Scientist: The target is phosphoribosylformylglycinamidine synthase subunit PurS: MARVVVDVMLKPEILDPQGQAVQRALPRLGFEGISDVRQGKRFELEVEGPVDAAALARIHELAETFLANTVIEDFTVRVQDADGSERPAGDGSPHGGNTGNATSEGAVA

The starting nanobody, numbered sequentially along its chain, is: EVQLVESGGGLVQPGRSLTLSCAASGFIDDSYIMGWYRQAPGKQRELVAAIFYNIKIYADSVKGRFTISRDNAKNSIYLQMNSLRPEDTALYYCARSYPYRGIYNPSYWGQGTQVTVSS

In silico complex, binder last:
Amino acid sequence: MARVVVDVMLKPEILDPQGQAVQRALPRLGFEGISDVRQGKRFELEVEGPVDAAALARIHELAETFLANTVIEDFTVRVQDADGSERPAGDGSPHGGNTGNATSEGAVA
Amino acid sequence: EVQLVESGGGLVQPGRSLTLSCAASGFIDDSYIMGWYRQAPGKQRELVAAIFYNIKIYADSVKGRFTISRDNAKNSIYLQMNSLRPEDTALYYCARSYPYRGIYNPSYWGQGTQVTVSS
Repeated sequence: MARVVVDVMLKPEILDPQGQAVQRALPRLGFEGISDVRQGKRFELEVEGPVDAAALARIHELAETFLANTVIEDFTVRVQDADGSERPAGDGSPHGGNTGNATSEGAVA
Repeated sequence: EVQLVESGGGLVQPGRSLTLSCAASGFIDDSYIMGWYRQAPGKQRELVAAIFYNIKIYADSVKGRFTISRDNAKNSIYLQMNSLRPEDTALYYCARSYPYRGIYNPSYWGQGTQVTVSS
């Protein structure tokens, strides 16, 4: 059983009130040197069969249409190996994650 | 327009198993997310498991114990619940999400089937 991880984060320009609340609380708890906190969602997908190009395309479709609101969120896709290590799997290139330069690159969705 | 009917709930002892079934009145195929959600008394409804093509998502609390499956020929999805715990006690709903509606806001819900895990 292969595992794929989809992380969903608000785009950088979108305010993250929960992250800001955590950030403001950290100095009172004795934690210093943390300049920013942003929260996201992690989806661990169990894929029956091989994680080939067709499976990754379906995972991107799943992320784009069901896991993220791509108007305000970006997602990344990583394949998780048996030891728990993760490697990138085409995140952001075709359909999302181009928040810094979306206006100039003719963003693909 | 789509009706979802859950069945298979009941009273069971901890450590036992149940299989929930959900029959859909309309055709279901791999391109829709189907899922199981549950609501315990006084709590918000939460995702238990979802299926999209051959891709499955599980809540952390049920990983390794529950298995979602789909049989398109029977127009049905299933939830195999093993090693049941008292905290799995809830009303279990079958649901279907359209694209762009998100996994947390399904478009159609069943009426629910009660699962009670008690000694």

Colleague: Every structure and every effect on binding here comes from a computer prediction of the interface, and none is measured.

Scientist: What does Y53V, in the binder's CDR2, do?

Colleague: The modelled interface deteriorates sharply. Tyr53 lies against the target's Arg58, on a helix, whereas the valine variant cannot be placed reliably on the target. A short, branched side chain may be a poor substitute for a ring alongside arginine. The starting design remains the template.

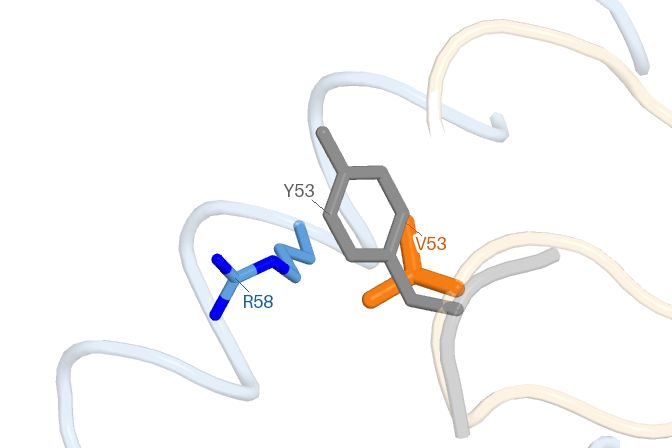
Y53V near target Arg58, with the variant laid onto the template's pose, the old side chain gray, the new one orange and the target blue. Dashes in these pictures mark polar contacts in a single prediction; the discussion ignores those that don't recur across predictions.

Scientist: And Y98E, in CDR3?

Colleague: It is predicted to bind more tightly and becomes the template. Tyrosine and glutamate both only graze the target's Phe66, so the contacts don't explain the gain.

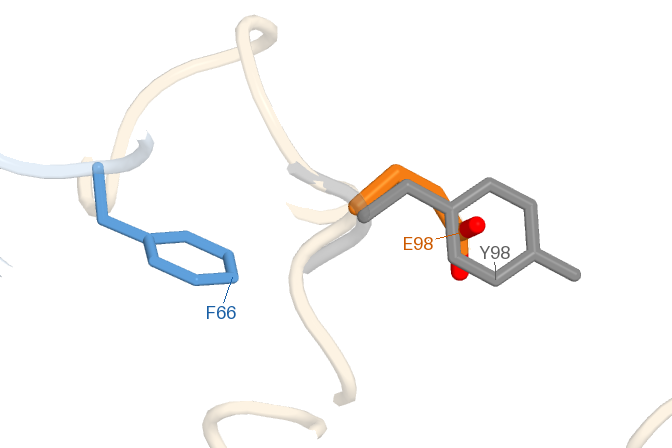
Y98E beside target Phe66.

Scientist: With Glu98 in place, how does F52V in CDR2 fare?

Colleague: That change is predicted to be very harmful. Phe52 spreads across Arg58, Glu61, Leu62 and Phe66 on the target's helix. With valine, no dependable binding arrangement emerges, probably because it is too small to cover that surface.

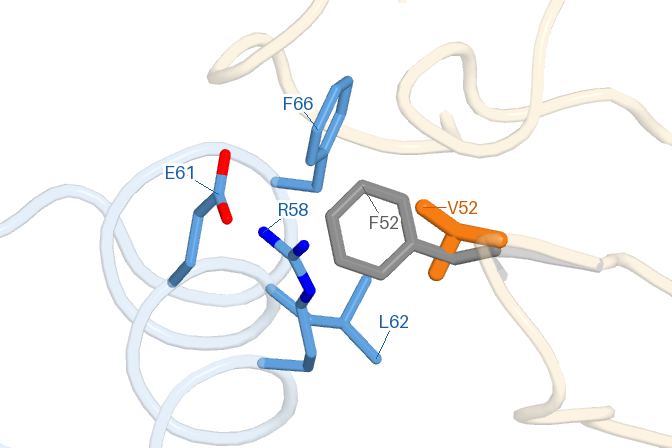
F52V laid onto the template's pose, with target Arg58, Glu61, Leu62 and Phe66.

Scientist: What about I55F, in the same loop?

Colleague: The variant is predicted to bind far more weakly, and its position on the target becomes uncertain. The binder's Ile55 nestles between the target's strand residue Leu45 and helix residues Arg58 and Ile59. Phenylalanine is also hydrophobic, so the likely problem is fitting a broad, rigid ring into that space.

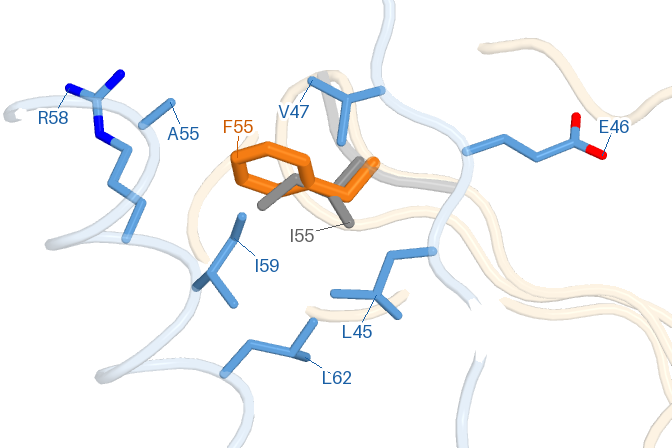
I55F among target residues including Leu45, Arg58, Ile59 and Leu62.

Scientist: What happens with P99S in CDR3?

Colleague: It is predicted to be strongly deleterious. Pro99 rests against the target's Phe66, while the serine variant yields no trustworthy complex. Proline offers a nonpolar ring and restrains the backbone. Small, polar serine does neither, and either loss could matter.

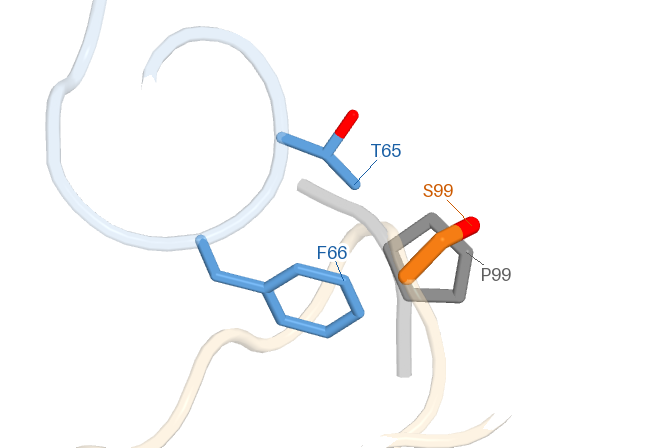
P99S with target Thr65 and Phe66.

Scientist: Back at binder position 53, what does Y53F do?

Colleague: It is predicted to be neutral, so the template keeps tyrosine. In this template, Tyr53 both leans on the target's Arg58 and hydrogen-bonds to it. Phenylalanine gives up the bond but retains the packing, which suggests that the hydroxyl is dispensable.

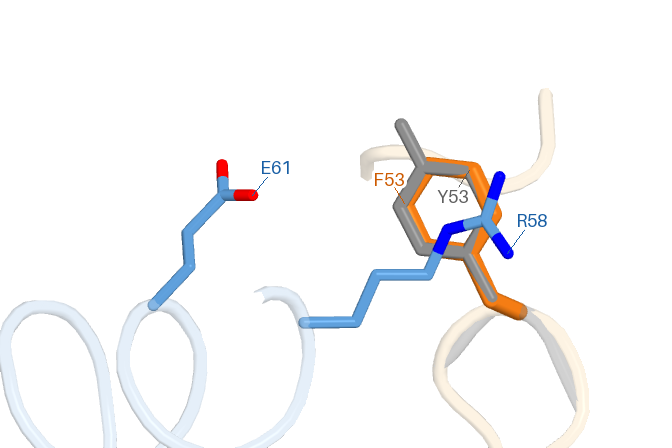
Y53F with target Arg58 and Glu61.

Scientist: How about S31I, in CDR1?

Colleague: The modelled interface deteriorates. Ser31 just brushes the target's Phe66, and isoleucine finds no consistent partner. A greasy side chain with nothing to bury against could be a liability, but so faint a contact leaves the cause unclear.

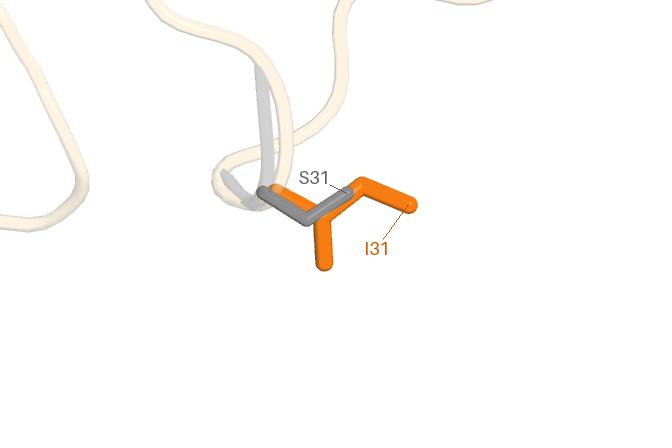
S31I, with no target residue close enough to be drawn.

Scientist: What does F52I give?

Colleague: Binding is predicted to be weaker, though the setback is smaller than with valine. Ile52 still reaches the target's Leu62 and Phe66 but lets go of Arg58 and Glu61. Nearby, the binder's Ile55 trades target Arg58 for Leu62, and its Lys56 stops packing against target Glu48. The order of phenylalanine, isoleucine and valine suggests that this position rewards broad coverage of the helix.

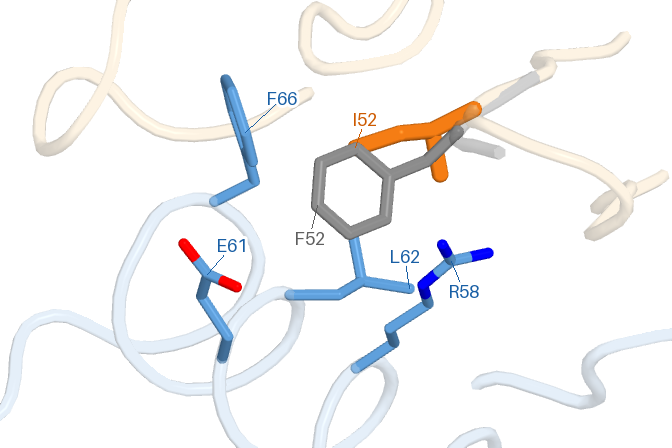
F52I with target Arg58, Glu61, Leu62 and Phe66.

Scientist: And S97D, in CDR3?

Colleague: That is predicted to be harmful. Serine and aspartate both sit against the target's Phe66, so no lost contact accounts for it. One plausible cost is that a charged carboxylate must shed some of its water to lie beside a nonpolar ring.

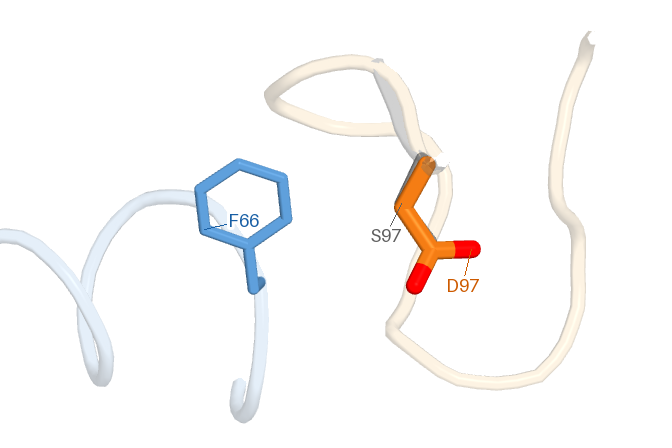
S97D beside target Phe66.

Scientist: What is the effect of K56Y in CDR2?

Colleague: The modelled interface improves, and the template now carries Tyr56 along with Glu98. Lys56 makes a backbone-to-backbone hydrogen bond with the target's strand residue Glu46, and lies against Glu48 in a salt bridge. Tyrosine preserves the backbone bond, replaces the salt bridge with a hydrogen bond to Glu48, and settles against the target's Met1 and Glu46.

Elsewhere, binder Ile55 picks up target Leu62 and binder Ile103 picks up target Phe43, although the framework's Lys63 comes close to a like charge, the target's Arg3. The added packing seems to outweigh the electrostatic costs.

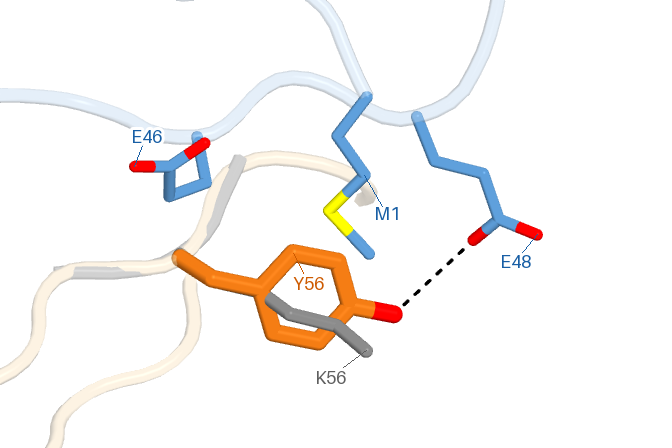
K56Y with target Met1, Glu46 and Glu48.

Scientist: On that template, what does I33L in CDR1 do?

Colleague: It is predicted to be beneficial and is carried forward too. Both isomers touch the target's Leu62 and Phe66, and the new contact appears in CDR3, where Pro99 now also meets target Thr65. Moving the side chain's branch one carbon outward may let the neighbouring loops sit more snugly on the helix.

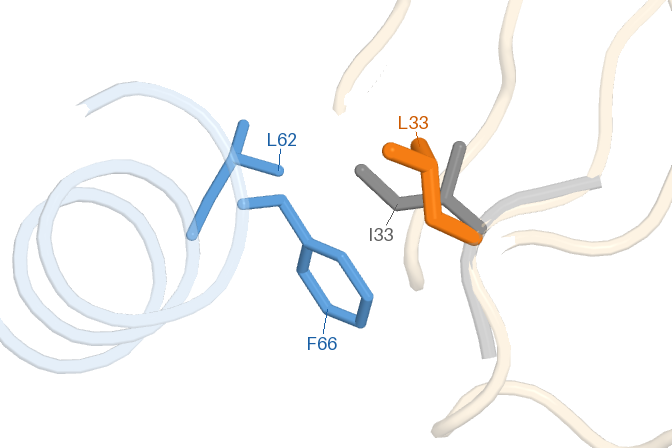
I33L with target Leu62 and Phe66.

Scientist: How does I55Y compare with the updated template?

Colleague: It is predicted to bind more weakly. Tyrosine keeps the target's Arg58 and Ile59 and adds Val47, but loses Leu45 and Leu62. The binder also gains a hydrogen bond from Tyr53 to target Arg58 and a contact from Ile57 to target Phe43, without making up the difference. As with phenylalanine, a ring appears ill suited to the space between strand and helix.

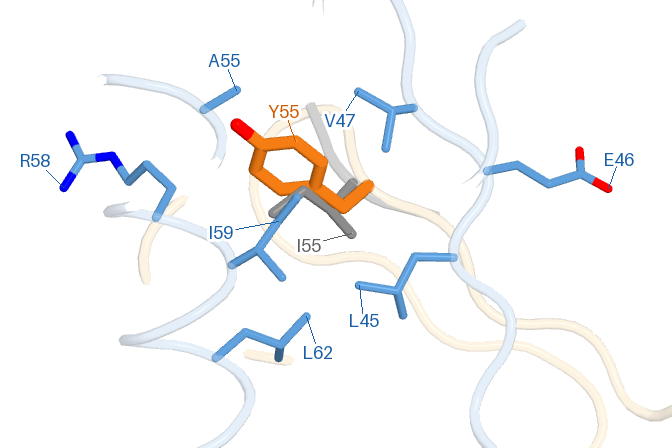
I55Y among target residues including Leu45, Val47, Arg58, Ile59 and Leu62.

Scientist: What about putting a charge into CDR2 with Y53D?

Colleague: The change is predicted to be harmless, and the template stays as it is. Aspartate remains against the target's Arg58 and forms a salt bridge with it. That arginine also gains a backbone hydrogen bond from binder Asp30 and contact with binder Phe52. Meanwhile, the binder's Ile55 reaches target Val47, but its Leu33 loses target Leu62.

Size alone therefore seems not to explain the valine result. Arginine can pair with an aromatic ring or a negative charge, and valine supplies neither.

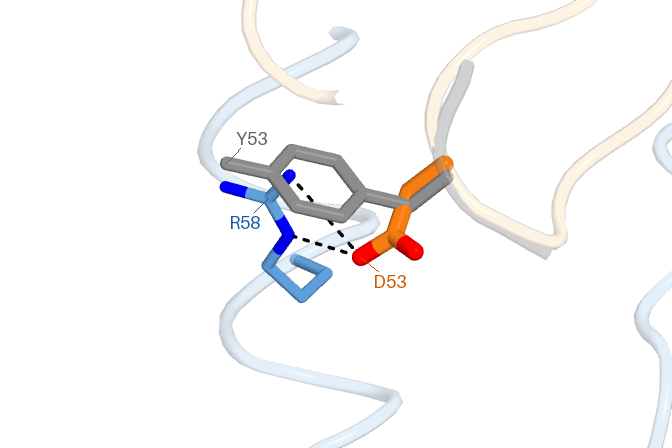
Y53D beside target Arg58.

Scientist: And N54F, one residue along?

Colleague: The modelled interface holds about level, so the change isn't kept. Asn54 hydrogen-bonds to the backbone of the target's Glu48 through both its own backbone and its side chain. Phenylalanine retains the backbone bond and lies against the target's Val47, Ala55 and Arg58, while binder Tyr53 gains a hydrogen bond to Arg58. Those extra contacts bring no clear advantage.

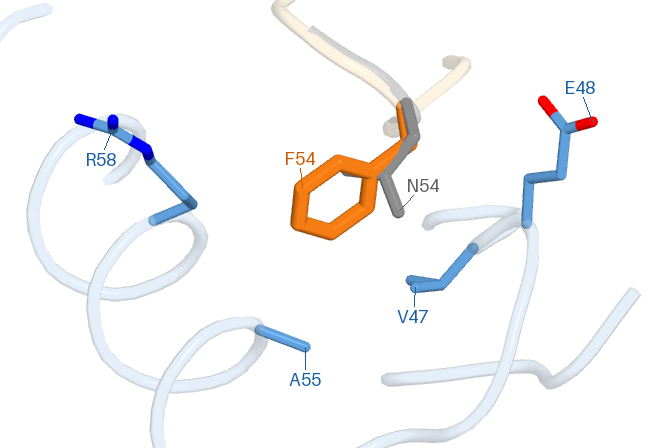
N54F with target Val47, Glu48, Ala55 and Arg58.

Scientist: What does a smaller residue do there, as in N54S?

Colleague: It is predicted to bind about as tightly as the template, which keeps Asn54. Serine touches the target's Glu48 and maintains the bond between the backbones. The hydrogen bond from asparagine's side chain disappears at little apparent cost.

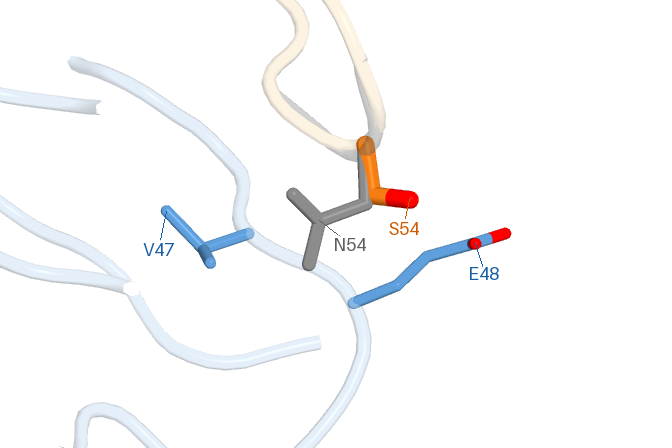
N54S with target Val47 and Glu48.

Scientist: How does I55Q fare?

Colleague: It is predicted to be highly deleterious. The template's Ile55 sits among the target's Leu45, Arg58, Ile59 and Leu62, and with glutamine the binder has no convincing placement. A polar amide would probably be short of hydrogen-bond partners in that largely nonpolar pocket. Together with the aromatic variants, this suggests that both shape and hydrophobicity count.

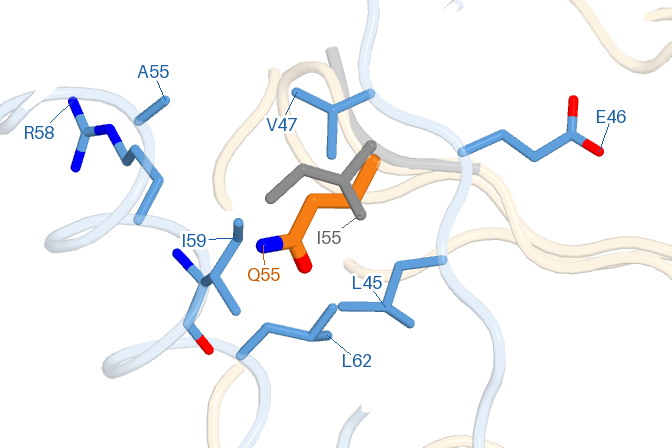
I55Q laid onto the template's pose, with target residues including Leu45, Arg58, Ile59 and Leu62.

Scientist: And removing a side chain with N54G?

Colleague: That is predicted to be neutral, leaving the template unchanged. Glycine still makes the backbone bond to the target's Glu48, while binder Ile55 adds packing against target Val47 and binder Tyr56 against Glu48. Every residue tried at position 54 keeps this bond, which may be why such different side chains are tolerated.

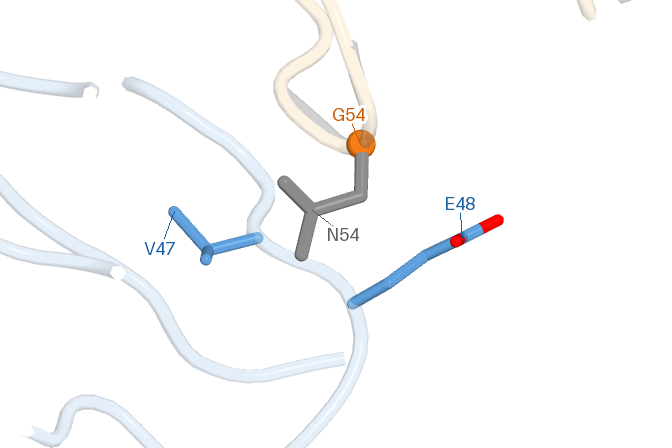
N54G with target Val47 and Glu48.

Scientist: Which design comes out best overall?

Colleague: The one combining Y98E, K56Y and I33L. Its modelled interface is greatly improved over the start and is predicted with confidence.

Its sequence is: EVQLVESGGGLVQPGRSLTLSCAASGFIDDSYLMGWYRQAPGKQRELVAAIFYNIYIYADSVKGRFTISRDNAKNSIYLQMNSLRPEDTALYYCARSEPYRGIYNPSYWGQGTQVTVSS

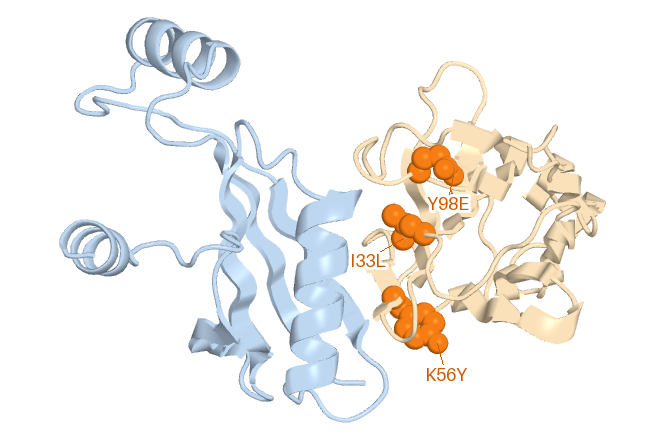
The whole final complex, with the target pale blue, the binder pale orange and the side chains that differ from the start as orange spheres.

Scientist: So what does this target want from a binder?

Colleague: The predictions favor well-fitted nonpolar cover for the target's helix around Leu62 and Phe66. On the binder, that means a broad phenylalanine at 52, leucine at 33 and proline at 99, with isoleucine at 55 filling the space between helix and strand. Backbone hydrogen bonds run along both sides, from binder residues 54 and 56 to target Glu48 and Glu46, and from binder Tyr100 and Ile103 to target Thr65 and Phe66, though no variant tests the latter pair.

At the binder's other positions, the predictions prefer tyrosine to lysine at 56 and, for no evident reason, glutamate to tyrosine at 98. Position 53 accepts an aromatic ring or aspartate as a partner for the target's Arg58, and position 54 tolerates side chains large and small. They argue against smaller aliphatic residues at 52, valine at 53, aromatic or polar residues at 55, serine at 99, aspartate at 97 and isoleucine at 31.